# Mutating a nanobody against 7,8-dihydroneopterin aldolase

The target is 7,8-dihydroneopterin aldolase from Muribaculaceae: MKLTVSVDRMRLFARHGVSGQERRTGNLFEVSLTVSCPGAIEGAEADDLAHTVSYADLTELIRSEMSVPSQLIEHVAWRIARRVVADFPAVDAGSVTVSKLTPPCGAEMAAASVTLRWP

The starting nanobody, numbered sequentially along its chain, is: QVQLVESGGGLVQAGGSLRLSCAASERLSSFAFMGWFRQAPGKEREFVAAIVIDNGITDYADSVKGRFTISRDNNKNTISLQMNSLKPEDTAVYYCAAQLKKDAYQPGPDARHWGQGTQVTVSS

Modelled complex:
Amino acid sequence: MKLTVSVDRMRLFARHGVSGQERRTGNLFEVSLTVSCPGAIEGAEADDLAHTVSYADLTELIRSEMSVPSQLIEHVAWRIARRVVADFPAVDAGSVTVSKLTPPCGAEMAAASVTLRWP
Amino acid sequence: QVQLVESGGGLVQAGGSLRLSCAASERLSSFAFMGWFRQAPGKEREFVAAIVIDNGITDYADSVKGRFTISRDNNKNTISLQMNSLKPEDTAVYYCAAQLKKDAYQPGPDARHWGQGTQVTVSS
């Protein structure tokens, strides 16, 4: 039996980008985070929040890391993943996608995205 | 055509407060985000605060965190910026900005609508 907890397409305004102007003006982003929590089965069975990973805690983690500007969106994805591993020892695997909406390029596209999976 | 009109700027002593307002020509629910930017003389325009309209998530520049609060009023189709503990360094023209939901996924370097700006001057 496998339990995952997800935050799907959380929309944020954030200041990530290679150019200084891009970081000063910001962009819309979407973040999705899925984590695998084998130990959370016991919490789900017992109706016990103390033994689970809360999506509210994941949401606040995402908001916090996204509020710190980076040049590379893969760096902010890395920071999110590292904090998940550090703050939630029950998590053994995960996937984070950071999508920049309306990327500053000439091509028509919905977003530019980076996905980091671990282990 | 989206129109954004700022108001509430003025002259204030250091440590004082001002409240800026931005009235939108469309319902707030049409926007993906709205926000405030500022430009001091001789400097580039910089981010101050933003709010994602549908979920209420906000972001602030480090220089204004804890002093400024962005909010929205759906009944008046406005957003506001409450500015407390003002410093001379906050002196700038403040601009309202917005991006429509239909443009959230559109390509291009600048899909934003801008107001004309309102002057905020903080004297020491």
């Amino acid at each position: 039996m496998k339990l995952t907890v997800s935050v799907d397409r959380m929309r944020l305004f954030a200041r990530h980008g290679v150019s200084g102007q891009e970081r000063r003006t910001g962009n819309l982003f979407e973040v999705s985070l899925t984590v695998s929590c084998p130990g959370a089965i016991e919490g789900a069975e017992a109706d016990d929040l103390a033994h689970t990973v809360s999506y509210a805690d994941l949401t606040e983690l995402i908001r916090s890391e996204m509020s710190v500007p980076s040049q590379l969106i893969e760096h902010v994805a890395w920071r999110i993943a590292r904090r998940v591993v550090a703050d939630f020892p029950a998590v053994d695997a995960g996937s984070v996608t950071v999508s920049k909406l309306t990327p500053p390029c000439g091509a028509e596209m919905a977003a530019a995205s980076v996905t980091l999976r671990w282990p | 055509q989206v129109q954004l009109v700022e108001s509430g700027g003025g002259l204030v002593q250091a440590g004082g407060s001002l409240r800026l307002s931005c009235a939108a020509s469309e319902r707030l629910s049409s926007f993906a985000f709205m926000g405030w930017f500022r430009q001091a003389p001789g400097k580039e325009r910089e981010f101050v605060a933003a709010i994602v309209i549908d979920n209420g998530i906000t972001d602030y520049a480090d220089s204004v965190k804890g002093r400024f609060t962005i909010s929205r009023d759906n009944n008046k189709n406005t957003i506001s910026l409450q500015m407390n503990s003002l410093k001379p360094e906050d002196t700038a023209v403040y601009y309202c900005a917005a991006q429509l939901k239909k443009d959230a996924y559109q390509p291009g370097p600048d899909a934003r609508h801008w107001g004309q700006g309102t002057q905020v001057t903080v004297s020491s």

Nothing here is measured; all structures and outcomes are computed predictions.

## Gln106→Arg and Arg112→Trp

How does binding shift, if at all, with these two CDR3 mutations?

Prediction: it shifts downward, and the starting sequence remains the working design. Binder Gln106 only grazes target Thr102, while binder Arg112 hydrogen-bonds to the backbone of target Thr25 and Gly26. Tryptophan cannot reproduce arginine's fan of hydrogen-bond donors, but the mutant has no reliable pose to show which mutation matters.

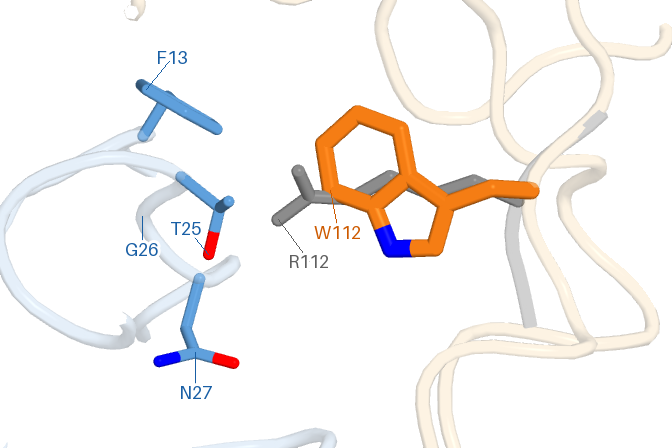
Arg112→Trp near target Phe13, Thr25, Gly26 and Asn27, with the old side chain gray, the new one orange and target residues blue. In every panel, a dashed line is a polar contact in that particular model; a bond that most other predictions lack is treated as absent in the text.

## Tyr105→Gly and Arg112→Trp

Could this CDR3 pair cost the binder some of its grip?

Prediction: no, the grip tightens, and both mutations enter the working design. Binder Tyr105 hydrogen-bonds to target Arg11 and Glu30 and rests against Leu101 and Ala110; glycine merely skims the target. Binder Trp112 trades arginine's backbone bonds for packing against target Phe13 and Thr25. Removing the tyrosine may let CDR3 settle in a way that suits the tryptophan.

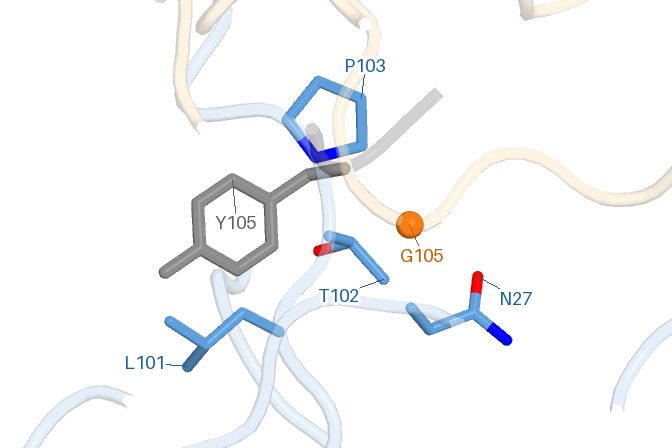
Tyr105→Gly near target Asn27 and Leu101 to Pro103, with the old binder laid onto the new pose.

## Asn55→Lys

What is your verdict on this CDR2 mutation: tighter, looser or the same binding?

Prediction: much looser, so Asn55 stays. Its short amide hydrogen-bonds to the backbone of target Arg11, whereas the mutant finds no convincing placement. Lysine probably overshoots that bond and brings positive charge close to the arginine.

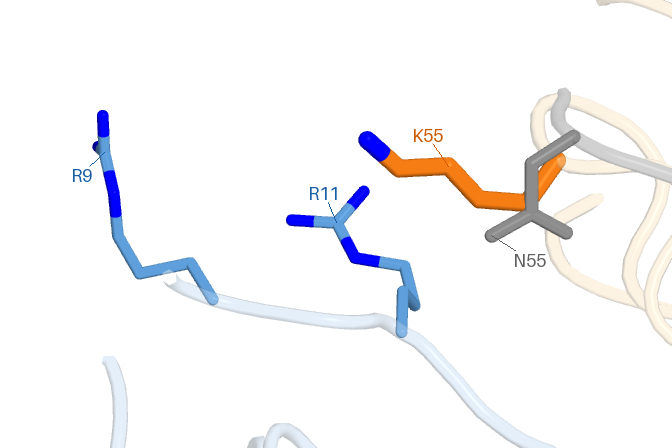
Asn55→Lys near target Arg9 and Arg11, with the mutant laid onto the earlier pose.

## Asp54→Tyr and Lys101→Leu

Do these mutations bring stronger binding than the working design has?

Prediction: no, binding weakens sharply, and neither is kept. Asp54 in CDR2 brushes target Arg11, and Lys101 in CDR3 has no lasting partner. Such sparse contacts hardly explain why the mutant cannot be placed reliably, though losing a negative charge near Arg11 may contribute.

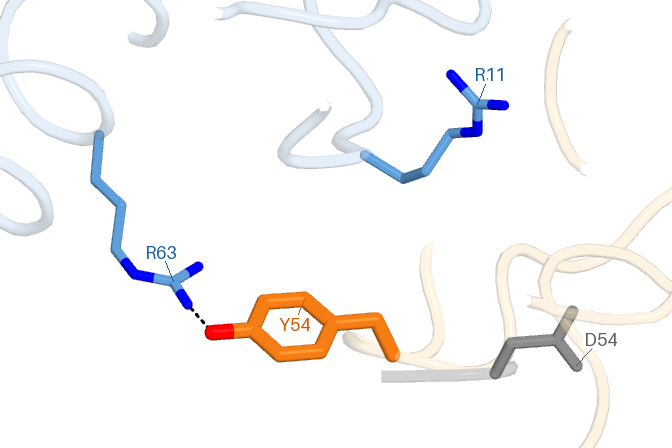
Asp54→Tyr near target Arg11 and Arg63.

## Asp59→Glu and Gly105→Ala

Judge this mutant: does binding drop?

Prediction: yes, it drops steeply, and both mutations are discarded. Asp59 in CDR2 forms a salt bridge with target Arg15 and touches Ser67, while binder Gly105 lies lightly against the target's Leu101 to Pro103 loop. Each mutation adds just one carbon, yet no dependable pose emerges. Either site may be sensitive to size.

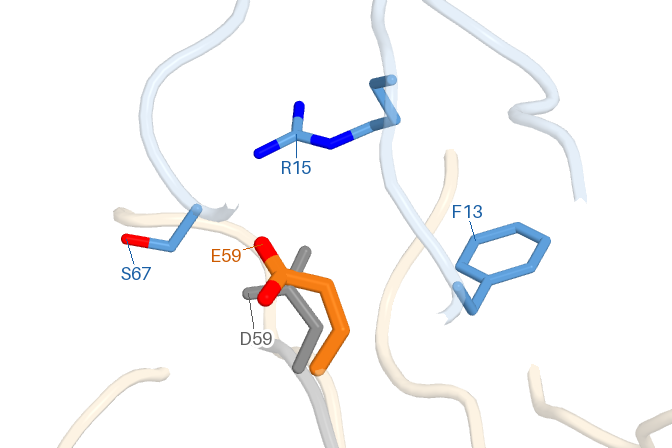
Asp59→Glu near target Phe13, Arg15 and Ser67.

## Gly105→Tyr

In which direction does binding change, if at all, when this tyrosine returns?

Prediction: strongly downward, so Gly105 stays. Glycine's light contact with the target loop gives way to an unresolved pose. This single reversal shows that, with binder Trp112 present, glycine is much preferred to tyrosine, perhaps for its small size or backbone freedom.

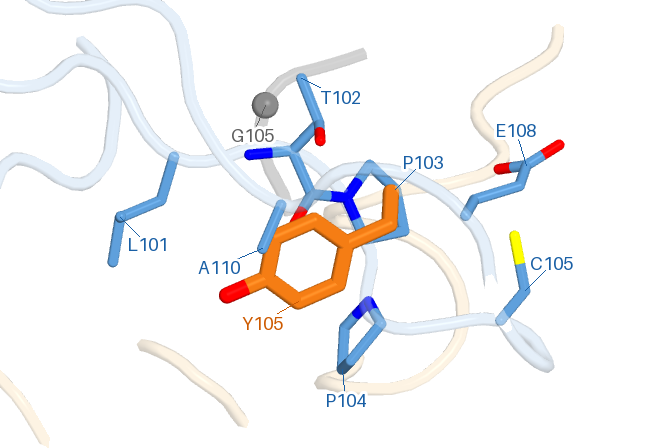
Gly105→Tyr near target Leu101 to Cys105, Glu108 and Ala110, with the mutant laid onto the earlier pose.

## Asp59→Gln and Ala104→Leu

Can you tell how binding shifts with this pair?

Prediction: it shifts upward, and both join the working design. Binder position 59 gives up its salt bridge with target Arg15 for a hydrogen bond to the backbone of helical Arg63, still touching Ser67. In CDR3, Ala104 scarcely reaches target Leu28, but leucine nestles against it. Better hydrophobic burial is plausible, although the two contributions cannot be separated.

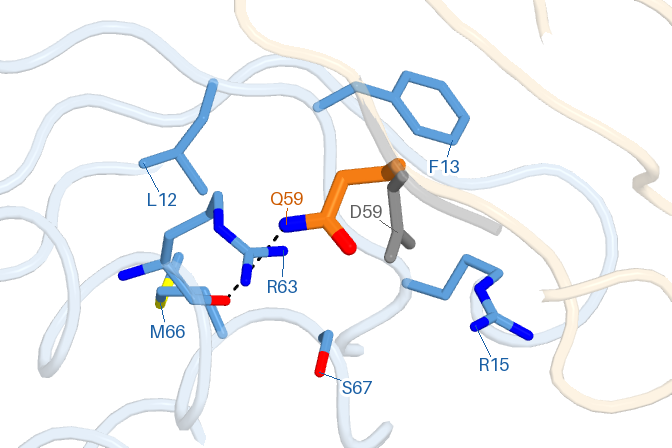
Asp59→Gln near target Phe13, Arg15, Arg63 and Ser67.

## Val52→Glu and Gln59→Leu

Could these CDR2 mutations loosen the binder's hold?

Prediction: yes, it loosens greatly, and both are rejected. Binder Val52 lies against target Arg11 and Leu12; glutamate instead forms a salt bridge with Arg11. Binder Leu59 leaves the target helix for the Arg11 to Phe13 strand. The whole binder moves, breaking its Glu44 salt bridge with target Arg24 and its Phe33 contact with target Phe13. The new contacts apparently cannot repay those losses.

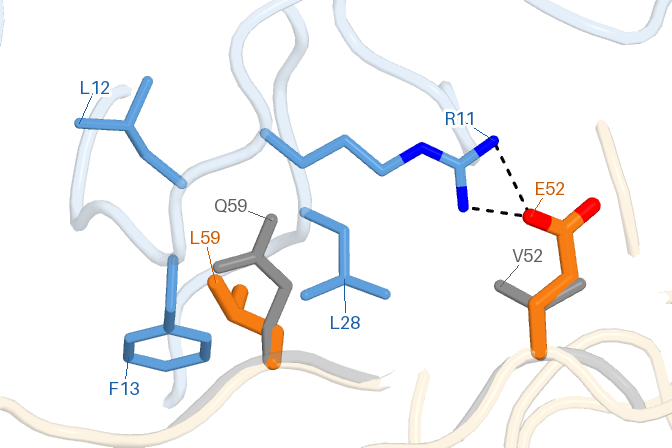
Val52→Glu and Gln59→Leu near target Arg11, Leu12, Phe13 and Leu28, with the old binder laid onto the new pose.

## Lys101→Glu

Is binding tighter, looser or the same with this CDR3 charge reversal?

Prediction: tighter, and Glu101 is carried forward. The lysine has no steady partner, while glutamate forms a salt bridge with target Arg11. That pairing likely drives the gain, which comes even though binder Phe33 loses target Leu28 and binder Gln59 loses its backbone bond to the target.

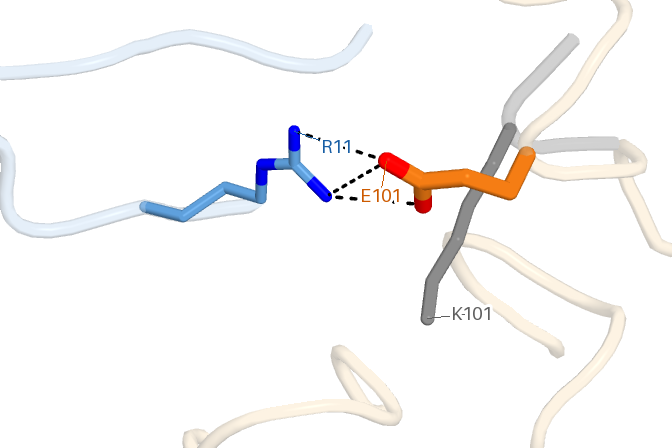
Lys101→Glu beside target Arg11.

## Val52→Gln and Gln106→Val

Does this mutant bind more strongly than the working design?

Prediction: no, far more weakly, so nothing changes. Binder Val52 sits against target Arg11 and Leu12, binder Gln106 has no persistent contact, and the mutant's placement is uncertain. Both longer, polar replacements for Val52 accompany large losses, suggesting a compact nonpolar site, though neither is tested alone.

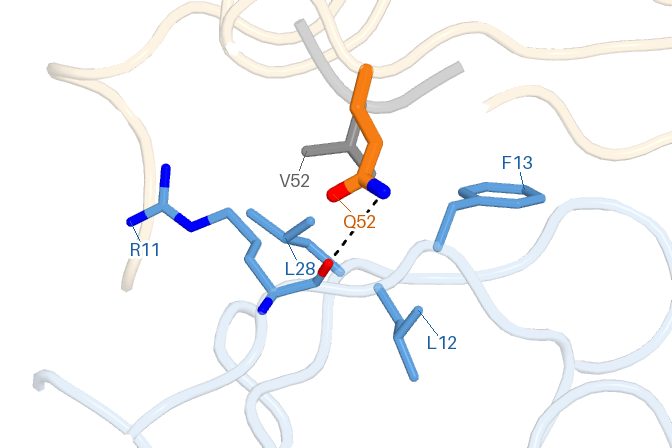
Val52→Gln near target Arg11, Leu12, Phe13 and Leu28.

## Phe33→Leu and Gln106→Lys

Judge this pair: does binding fall?

Prediction: no, it climbs, and both enter the working design. In CDR1, Phe33 touches only target Phe13, whereas leucine also reaches Leu28. Binder Lys106 lies against target Glu108, a compatible charge, where glutamine had no partner. Binder Gln99 gains a hydrogen bond to target Asn27, and binder Gly105 bonds backbone to backbone with target Met109. The benefit may be spread across this adjusted fit.

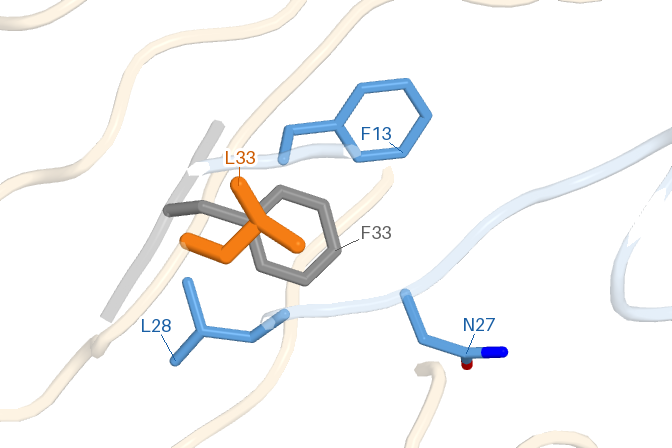
Phe33→Leu near target Phe13, Asn27 and Leu28.

## Leu33→Arg and Leu104→His

Which way does binding move, if at all, with these substitutions?

Prediction: far downward, so both leucines stay. Each contacts target Leu28, and binder Leu33 also meets target Phe13. The mutant yields no trustworthy pose; charged or polar groups probably suit this greasy patch poorly.

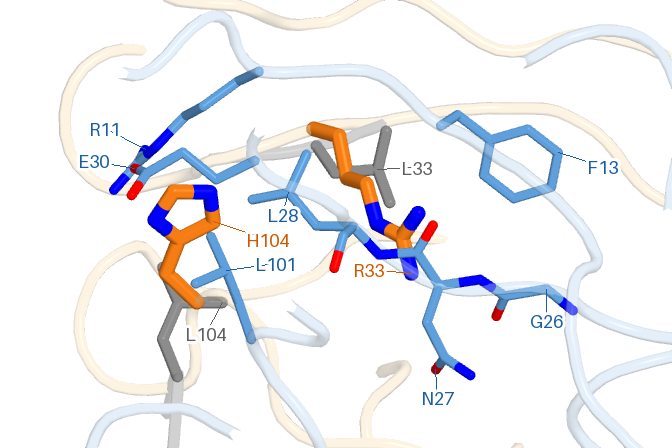
Leu33→Arg and Leu104→His near target Arg11, Phe13, Leu28 and Leu101, with the mutant laid onto the earlier pose.

## Pro107→Phe

How, if at all, does this CDR3 mutation shift binding?

Prediction: it shifts downward, and Pro107 is retained. The proline grazes target Thr102 to Cys105, while phenylalanine reaches Glu22. Binder Gly105 loses its backbone bond to target Leu101, and binder Gln99 its bond to target Asn27. Proline's rigid ring may shape the loop for those interactions.

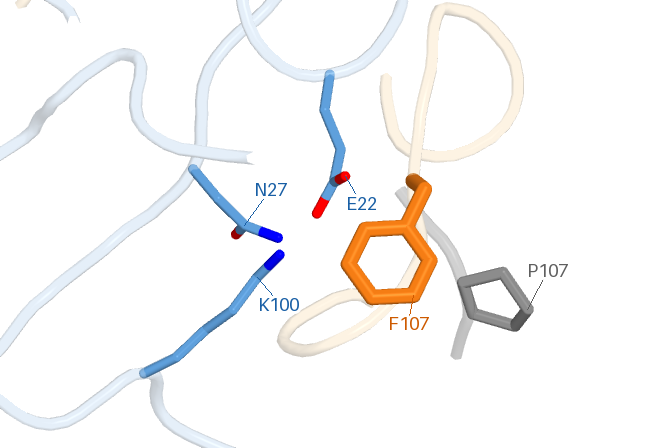
Pro107→Phe near target Glu22, Asn27 and Lys100, with the old binder laid onto the new pose.

## Glu101→Phe and Gly108→Arg

Could these CDR3 mutations cost some grip?

Prediction: yes, the grip loosens, and neither is adopted. Phenylalanine only brushes target Arg11, forfeiting glutamate's salt bridge. Binder Gly108 bonds backbone to backbone with target Thr102, but arginine finds no regular partner. Either loss could account for the decline.

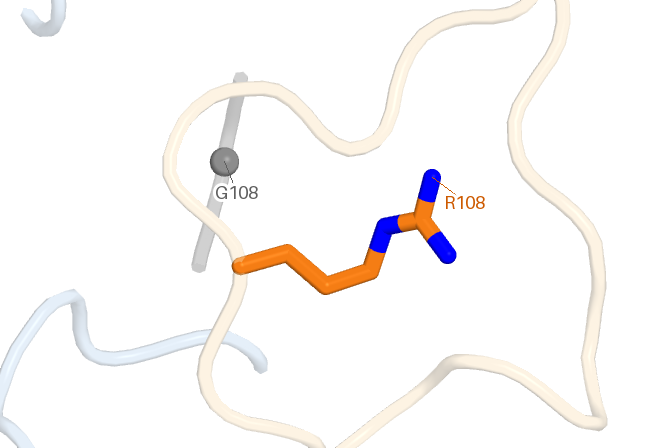
Gly108→Arg, with the old binder laid onto the new pose and no target residue close enough to draw.

## Leu33→Phe and Gln59→Asp

What is your verdict on restoring these starting residues: tighter, looser or the same?

Prediction: looser, so Leu33 and Gln59 remain. Like leucine, binder Phe33 touches target Phe13 and Leu28. Binder Asp59 regains the salt bridge with target Arg15 but gives up glutamine's contacts with Phe13 and Ser67. Binder Asp54 also loses a salt bridge with target Arg11, and binder Gln99 its bond to target Asn27, which may outweigh the recovered pairing.

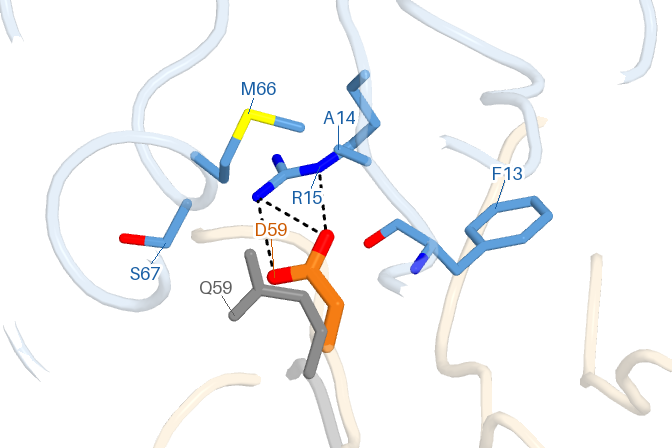
Gln59→Asp near target Phe13, Arg15, Met66 and Ser67.

## What this target wants

The best design carries Phe33→Leu, Asp59→Gln, Lys101→Glu, Ala104→Leu, Tyr105→Gly, Gln106→Lys and Arg112→Trp. It is predicted to bind far better than the start, with a confidently modelled interface.

Its sequence is: QVQLVESGGGLVQAGGSLRLSCAASERLSSFALMGWFRQAPGKEREFVAAIVIDNGITQYADSVKGRFTISRDNNKNTISLQMNSLKPEDTAVYYCAAQLEKDLGKPGPDAWHWGQGTQVTVSS

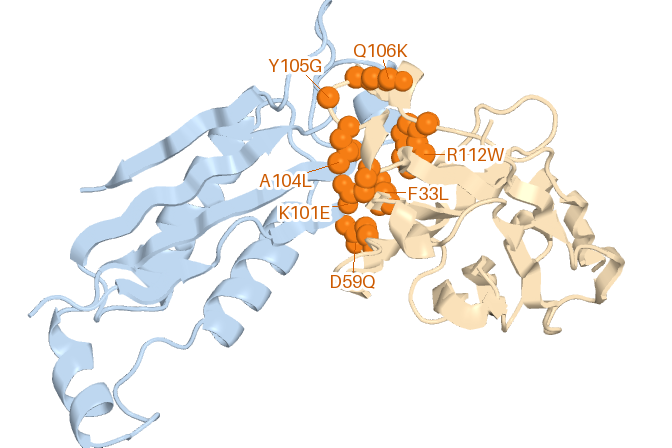
The final complex, with the target pale blue, the binder pale orange and side chains that differ from the start as orange spheres.

The predictions favor nonpolar cover for target Phe13 and Leu28, supplied by binder Leu33, Phe47, Ala50, Val52, Leu104 and Trp112, with neutral Gln59 alongside. They favor acidic partners for the target's arginines: binder Asp54 and Glu101 for Arg11, and binder Glu44 for Arg24. Short, polar Asn55 on the binder suits the backbone of target Arg11.

In CDR3, the predictions favor glycines at 105 and 108, whose backbones bond to the target's Leu101 to Met109 loop, with Pro107 between them and Lys106 beside target Glu108.

They disfavor lysine at binder position 55, tyrosine at 105 alongside Trp112, and phenylalanine at 107. On the weaker evidence of paired mutations, they also disfavor polar or charged residues at binder positions 33, 52 and 104, even when these add a salt bridge.